Scientist: The target is a C-type cytochrome from Rhodocyclales: MPLTATKRLRRLLATLALATGPALANEVADPNVVVDTSALAPLTASTPAGNPYRGQARAIEIGRNAFNQACARCHGVDAVNKGQVGPDLLRMDRACSRIADPSIRELCVLDNDDFFLKSVQDGKIRVGVVHMPAWKEVLSPAAIWTIRSFLESRRP

The starting minibinder has 65 residues: MKTPEEVLEEAFENLKKIPKKRSKEDIKAGIDALAKLLEDNGVDSTWENTRRYFFFLLNEVMKER

A model of the two together, with the target as the first chain:
Amino acid sequence: MPLTATKRLRRLLATLALATGPALANEVADPNVVVDTSALAPLTASTPAGNPYRGQARAIEIGRNAFNQACARCHGVDAVNKGQVGPDLLRMDRACSRIADPSIRELCVLDNDDFFLKSVQDGKIRVGVVHMPAWKEVLSPAAIWTIRSFLESRRP
Amino acid sequence: MKTPEEVLEEAFENLKKIPKKRSKEDIKAGIDALAKLLEDNGVDSTWENTRRYFFFLLNEVMKER
């Protein structure tokens, strides 16, 4: 296992990524996804931080349909991970649930809420390569919170 | 570059500085500081994992206080 071969391989991978990055960065959010959140309380400037729809049955129902329209291709139908391209989203809150101190656990959940919203809105694009498309042009913040609420309901 | 043990000890000491009654902003600043400490010492961690490490360490720090 020569060290010089490893360095050359890393250089080749970097060059290939640069050469193909812009051309492969055409993964986009499906503009035909429609999520109707009119049955839910509207978000306002006074809405507290975190998921305002947590635990609401109607939001969970809306979120399940939205998830399967928008997210399931990469994350699995109903978030059941079968080795798809995207990570297992049901594991997202596992670290928080293992925290014994309830005040720290609450902060962990709020941080996961913020991370989830930002990740869905902005996508995950690294060095010009789209790992997850940005959804902010297709999914409203309310729609994203329904998806978050659905995922929380699926956690064992 | 510090050893893994030295990095962990420094992270632990830094987290002790977070107020017991802490805001969302205190948490965000703490995560960013941990990310910088890891980066400065060559620890390859996604920022998702860095957040997970932060909350685990914070929980351990609060057990001692």

What is the site like?

Colleague: It is mostly helical. The target offers hydrophobic side chains such as L9, L12, M92, I104, L107 and F115, among charged ones such as R8, R91, D111 and K124. All the structures and outcomes here are computed from modelled interfaces, not measured.

Scientist: The first round is W47L+E48V+R51M, in binder helix 3. What do those residues touch?

Colleague: That is unknown, since the start has no reliable placement on the target. With these mutations the modelled interface deteriorates, so the start remains the baseline. The variant can't be placed either, leaving no contacts to explain the result.

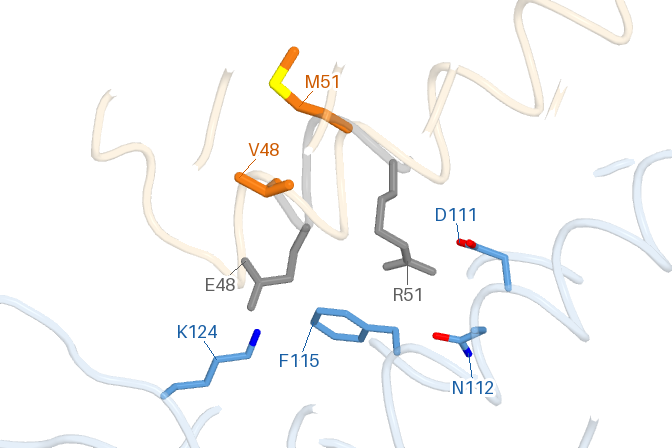
R51M and E48V are shown with target D111, N112, F115 and K124, with old side chains gray, new ones orange and target residues blue. Throughout, dashed lines are the polar contacts of just the one model drawn; the text goes by what most predictions agree on, which may be fewer bonds.

Scientist: What about R22P, in a binder loop?

Colleague: The arginine's contacts are likewise unknown. The mutation is predicted to stabilize the complex, and the variant becomes the baseline. The binder now has a defined pose, with P22 grazing target I104 and L107. Proline restricts the backbone, so it may help by steadying the loop.

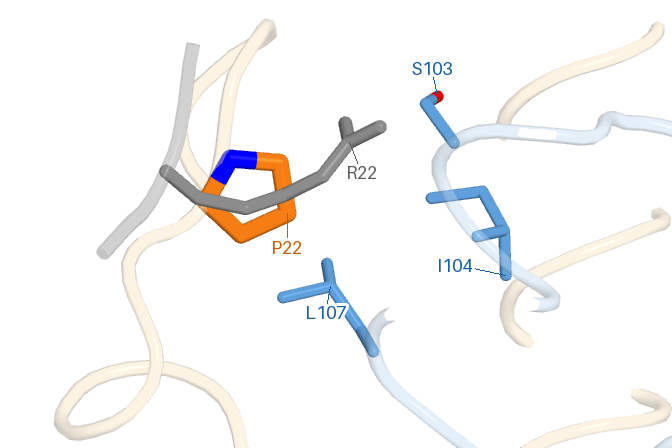
R22P is shown with target S103, I104 and L107.

Scientist: And I27Y+I31M+L58K on top of that?

Colleague: In binder helix 2, I27 rests on target L107 and I31 brushes target D111. In helix 3, L58 lies against target I104. The modelled interface deteriorates sharply, and the pose becomes uncertain. Extra bulk or charge may suit this hydrophobic patch poorly, but no one mutation can be blamed.

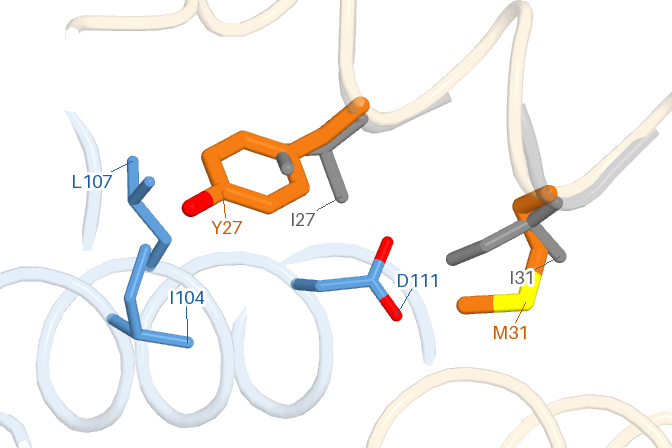
I27Y and I31M are laid onto the baseline pose beside target I104, L107 and D111.

Scientist: What does F55K do?

Colleague: Binder F55, in helix 3, sits against target I99, L107, C108 and D111. Lysine is predicted to destabilize the complex greatly, and no dependable pose remains. In this baseline, it apparently can't make up for the ring's packing.

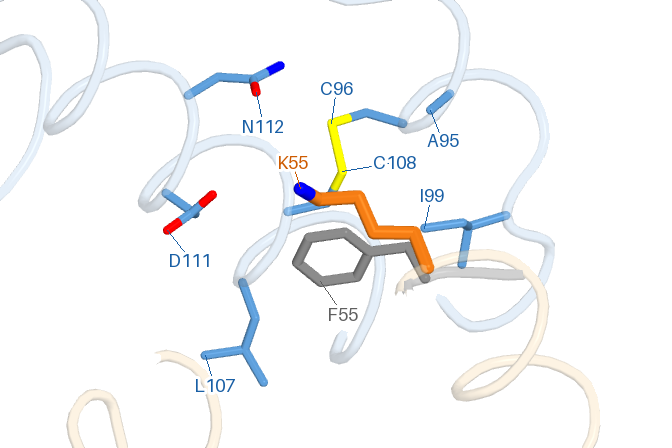
F55K is overlaid on the baseline pose among target residues including I99, L107, C108 and D111.

Scientist: And next door, F56T?

Colleague: Binder F56 has no consistent target contact in this pose. The modelled interface is essentially unchanged. Threonine finds no partner either, which probably explains why, and the baseline keeps F56.

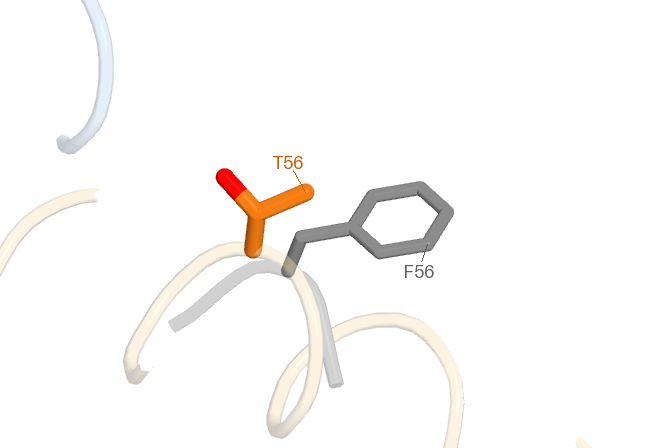
F56T is shown with no target residue close enough to draw.

Scientist: How does K28H fare, in helix 2?

Colleague: Binder K28 forms salt bridges with target D111 and D114. Predicted stability stays about level, so the mutation isn't kept. Histidine makes no lasting contact, while binder W47 gains packing against target M92. Either the bridges contribute little or that gain offsets them.

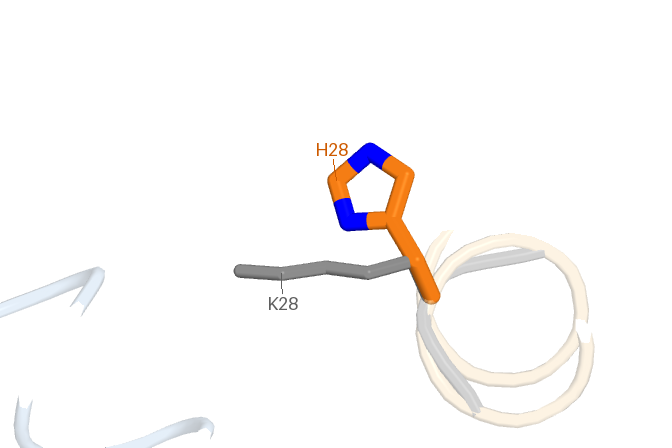
K28H is shown with the old binder laid onto the new pose and no target residue close enough to draw.

Scientist: What about K24R, in the same helix?

Colleague: Binder K24 only skims target A49 and D114. The modelled interface holds steady, and the baseline stands. Arginine forms a salt bridge with target D114, but such pairs may gain little when they compete with water.

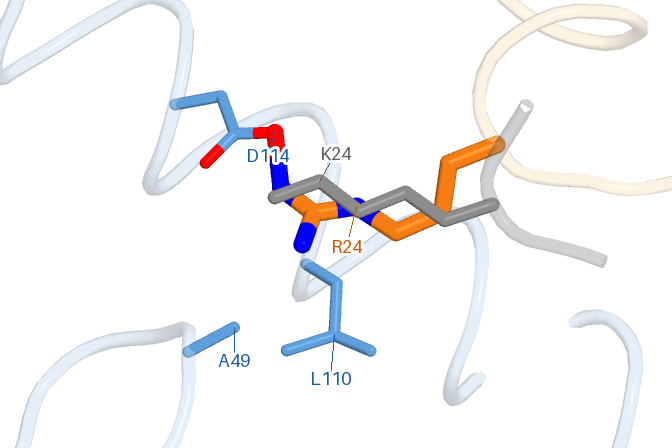
K24R is shown with target A49, L110 and D114.

Scientist: What happens with L58S?

Colleague: This replaces the binder leucine lying against target I104. It is predicted to destabilize the complex, and the placement becomes unreliable. Small, polar serine probably can't cover that hydrophobic side chain, a reading consistent with the round containing L58K.

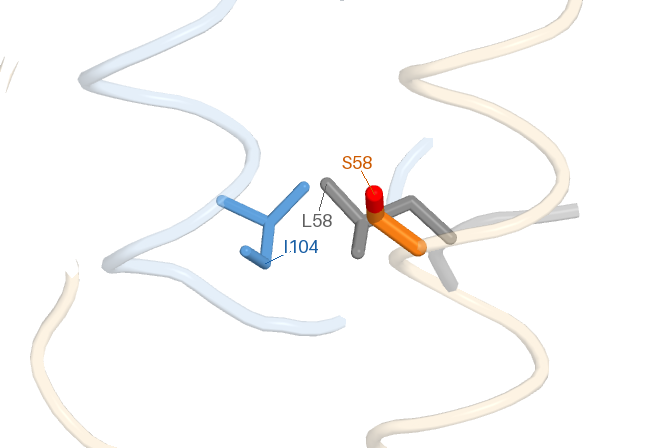
L58S is shown with target I104.

Scientist: And P22W+R51T+M62R?

Colleague: Binder P22 lightly touches target I104 and L107, and binder M62 leans on that same I104. Binder R51 lies against target D111 and N112, with a salt bridge to the former and hydrogen bonds to the latter and to the target's C108 backbone. The modelled interface deteriorates severely, leaving no clear pose. Losing that polar network is a plausible cause, though the changes near target I104 may contribute.

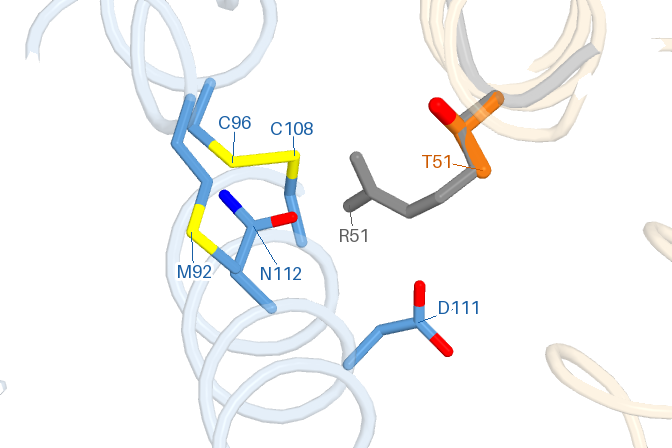
R51T is laid onto the baseline pose near target C108, D111 and N112.

Scientist: How about R52H?

Colleague: Binder R52, in helix 3, just reaches target A95. The predicted complex is about as stable as before, and R52 stays. Histidine only brushes target L12 and A95, so neither side chain seems to contribute much.

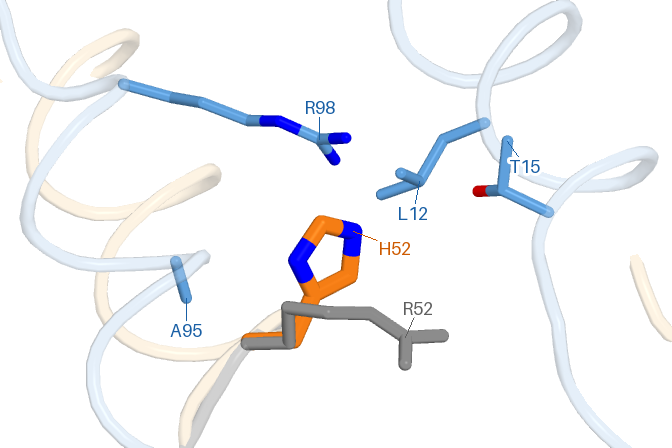
R52H is shown with target L12, T15, A95 and R98, with the old binder laid onto the new pose.

Scientist: What comes of I31F+F55H+M62L?

Colleague: Binder I31 grazes target D111, binder F55 covers the patch around target L107 and C108, and binder M62 meets target I104. Together the mutations are predicted to destabilize the complex strongly. No trustworthy pose emerges. Lost phenylalanine packing may matter, but this round doesn't isolate it.

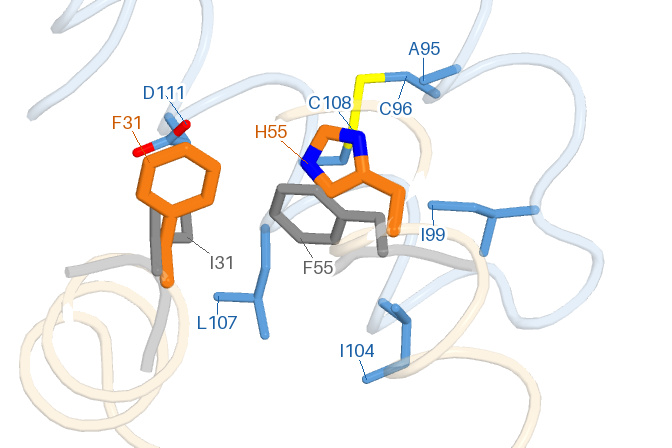
F55H and I31F are overlaid on the baseline pose with target residues including I99, L107, C108 and D111.

Scientist: And R51I by itself?

Colleague: That exchanges the binder arginine bonded to target C108, D111 and N112 for a branched hydrocarbon. The modelled interface deteriorates greatly, and the binder has no settled position. Isoleucine's side chain can form neither salt bridges nor hydrogen bonds, which suggests that the arginine's polar network anchors this baseline.

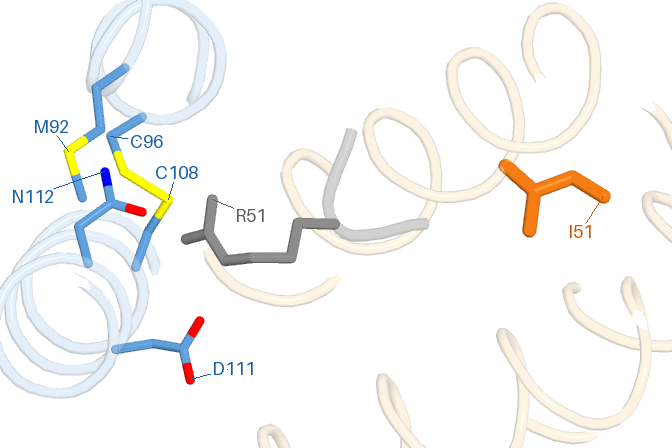
R51I is laid onto the baseline pose beside target M92, C96, C108, D111 and N112.

Scientist: What about K24E+I27F+R51L?

Colleague: Binder K24 skims target A49 and D114, binder I27 rests on target L107, and R51 holds the network just described. A large destabilization is predicted, again without a reliable pose. Losing R51 could suffice, although glutamate near target D114 and a bulkier residue 27 may add to the cost.

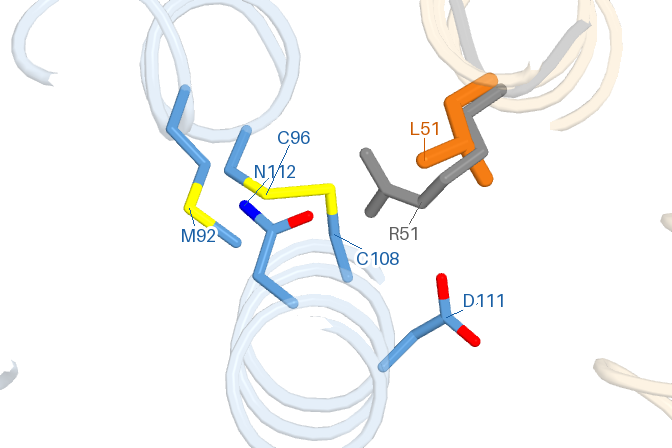
R51L is overlaid on the baseline pose near target C108, D111 and N112.

Scientist: How does I27V compare?

Colleague: It shortens the binder side chain resting on target L107. The modelled interface neither improves nor deteriorates appreciably, so I27 stays. Valine preserves that packing, and binder E48 gains a salt bridge with target K124. A smaller aliphatic residue seems sufficient here.

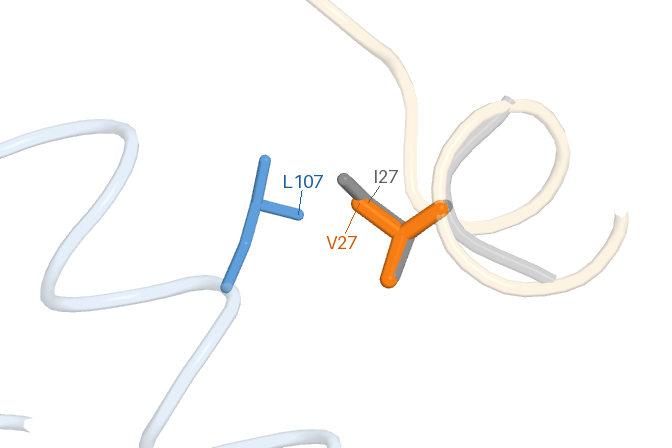
I27V is shown with target L107, with the old binder laid onto the new pose.

Scientist: And W47E?

Colleague: Binder W47, in helix 3, lies against target F115. The modelled interface improves, and W47E joins R22P in the baseline. Glutamate still packs against target F115, so the contacts don't explain the gain. Its negative charge may suit the nearby target K124.

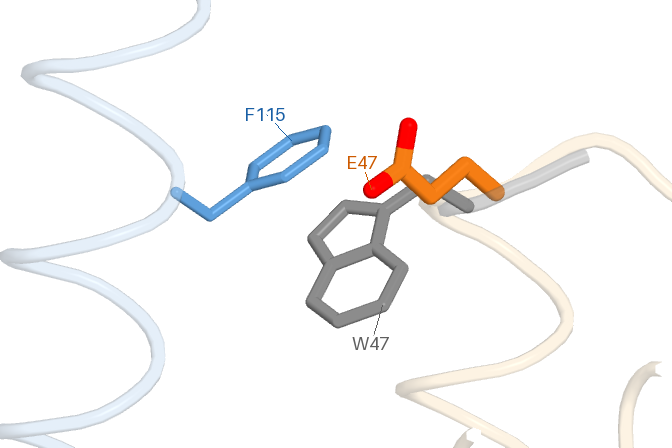
W47E is shown with target F115, with the old binder laid onto the new pose.

Scientist: What does R52V+F55K+F56T do on that baseline?

Colleague: Here binder R52 grazes target R91, and binder F55 sits against target I99, L107, C108 and D111. Binder F56 now contacts target R8, L9 and L12. The combination is predicted to stabilize the complex greatly and becomes the baseline.

The pose shifts. Binder V52 nestles against target R91 and M92, and binder T56 against target L12. Binder K55 runs along target C96, C108 and D111, forming a salt bridge with D111 and hydrogen bonds to the target's N112 and C108 backbone. Binder E47 gains a salt bridge with target K124, while binder E48 pairs with target R91 and packs against M92. Binder R51 loses hydrogen bonds to the target's N112 and D111 backbone.

Scientist: How does that square with the single mutations?

Colleague: On the earlier baseline, F55K is strongly unfavorable and F56T is neutral. Smaller neighbors, perhaps helped by E47, may allow a pose in which lysine reaches polar partners. That is an inference, and the credit belongs to the combination.

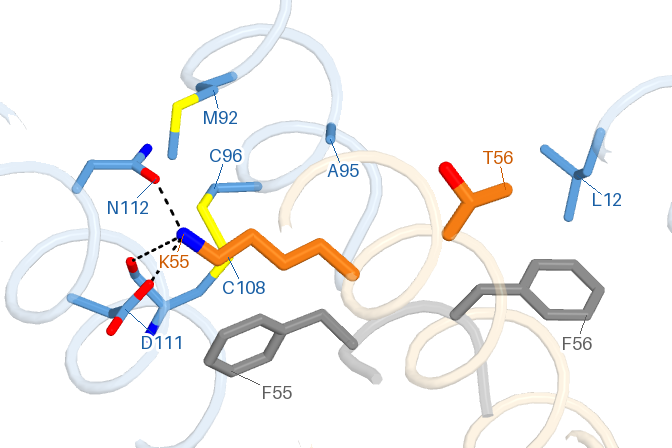
F55K and F56T are shown with target residues including L12, C96, C108, D111 and N112.

Scientist: Which design is best overall?

Colleague: The one carrying R22P+W47E+R52V+F55K+F56T, whose confidently modelled interface improves greatly on the start: MKTPEEVLEEAFENLKKIPKKPSKEDIKAGIDALAKLLEDNGVDSTEENTRVYFKTLLNEVMKER

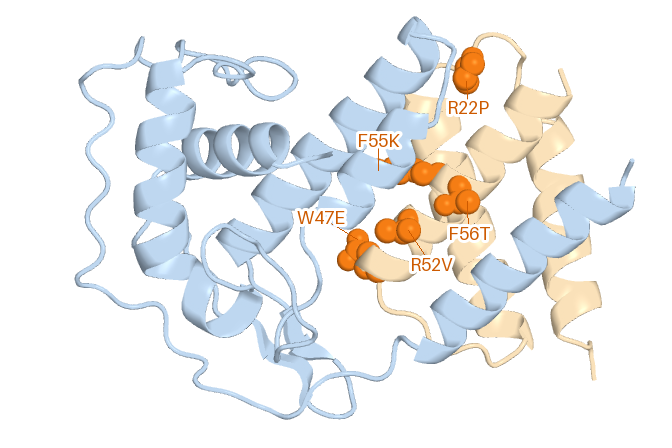
The whole final complex is shown with the target pale blue, the binder pale orange and side chains that differ from the start as orange spheres.

Scientist: So what does this target want from a binder?

Colleague: The predictions favor an interface carried mainly by binder helix 3. Long positive side chains at 51 and 55 meet target D111, while acidic ones at 47 and 48 pair with target K124 and R91. Compact residues at binder 52 and 56 accompany that arrangement. Binder E5, D44 and E60 also pair with target R10, R126 and R8, respectively, though no round tests them.

The hydrophobic patches call for nonpolar partners: binder P22, L58 and M62 on target I104, isoleucine or valine at binder 27 on target L107, and the untested binder L8, F12 and L57 on target L9.

The predictions argue against a hydrophobic replacement for binder R51, a polar residue at 58 and, less certainly, aromatic bulk at 27. An added salt bridge at binder 24 brings no clear predicted benefit. Lysine at 55 is favored only alongside the other helix 3 mutations, so that position should be judged together with its neighbors.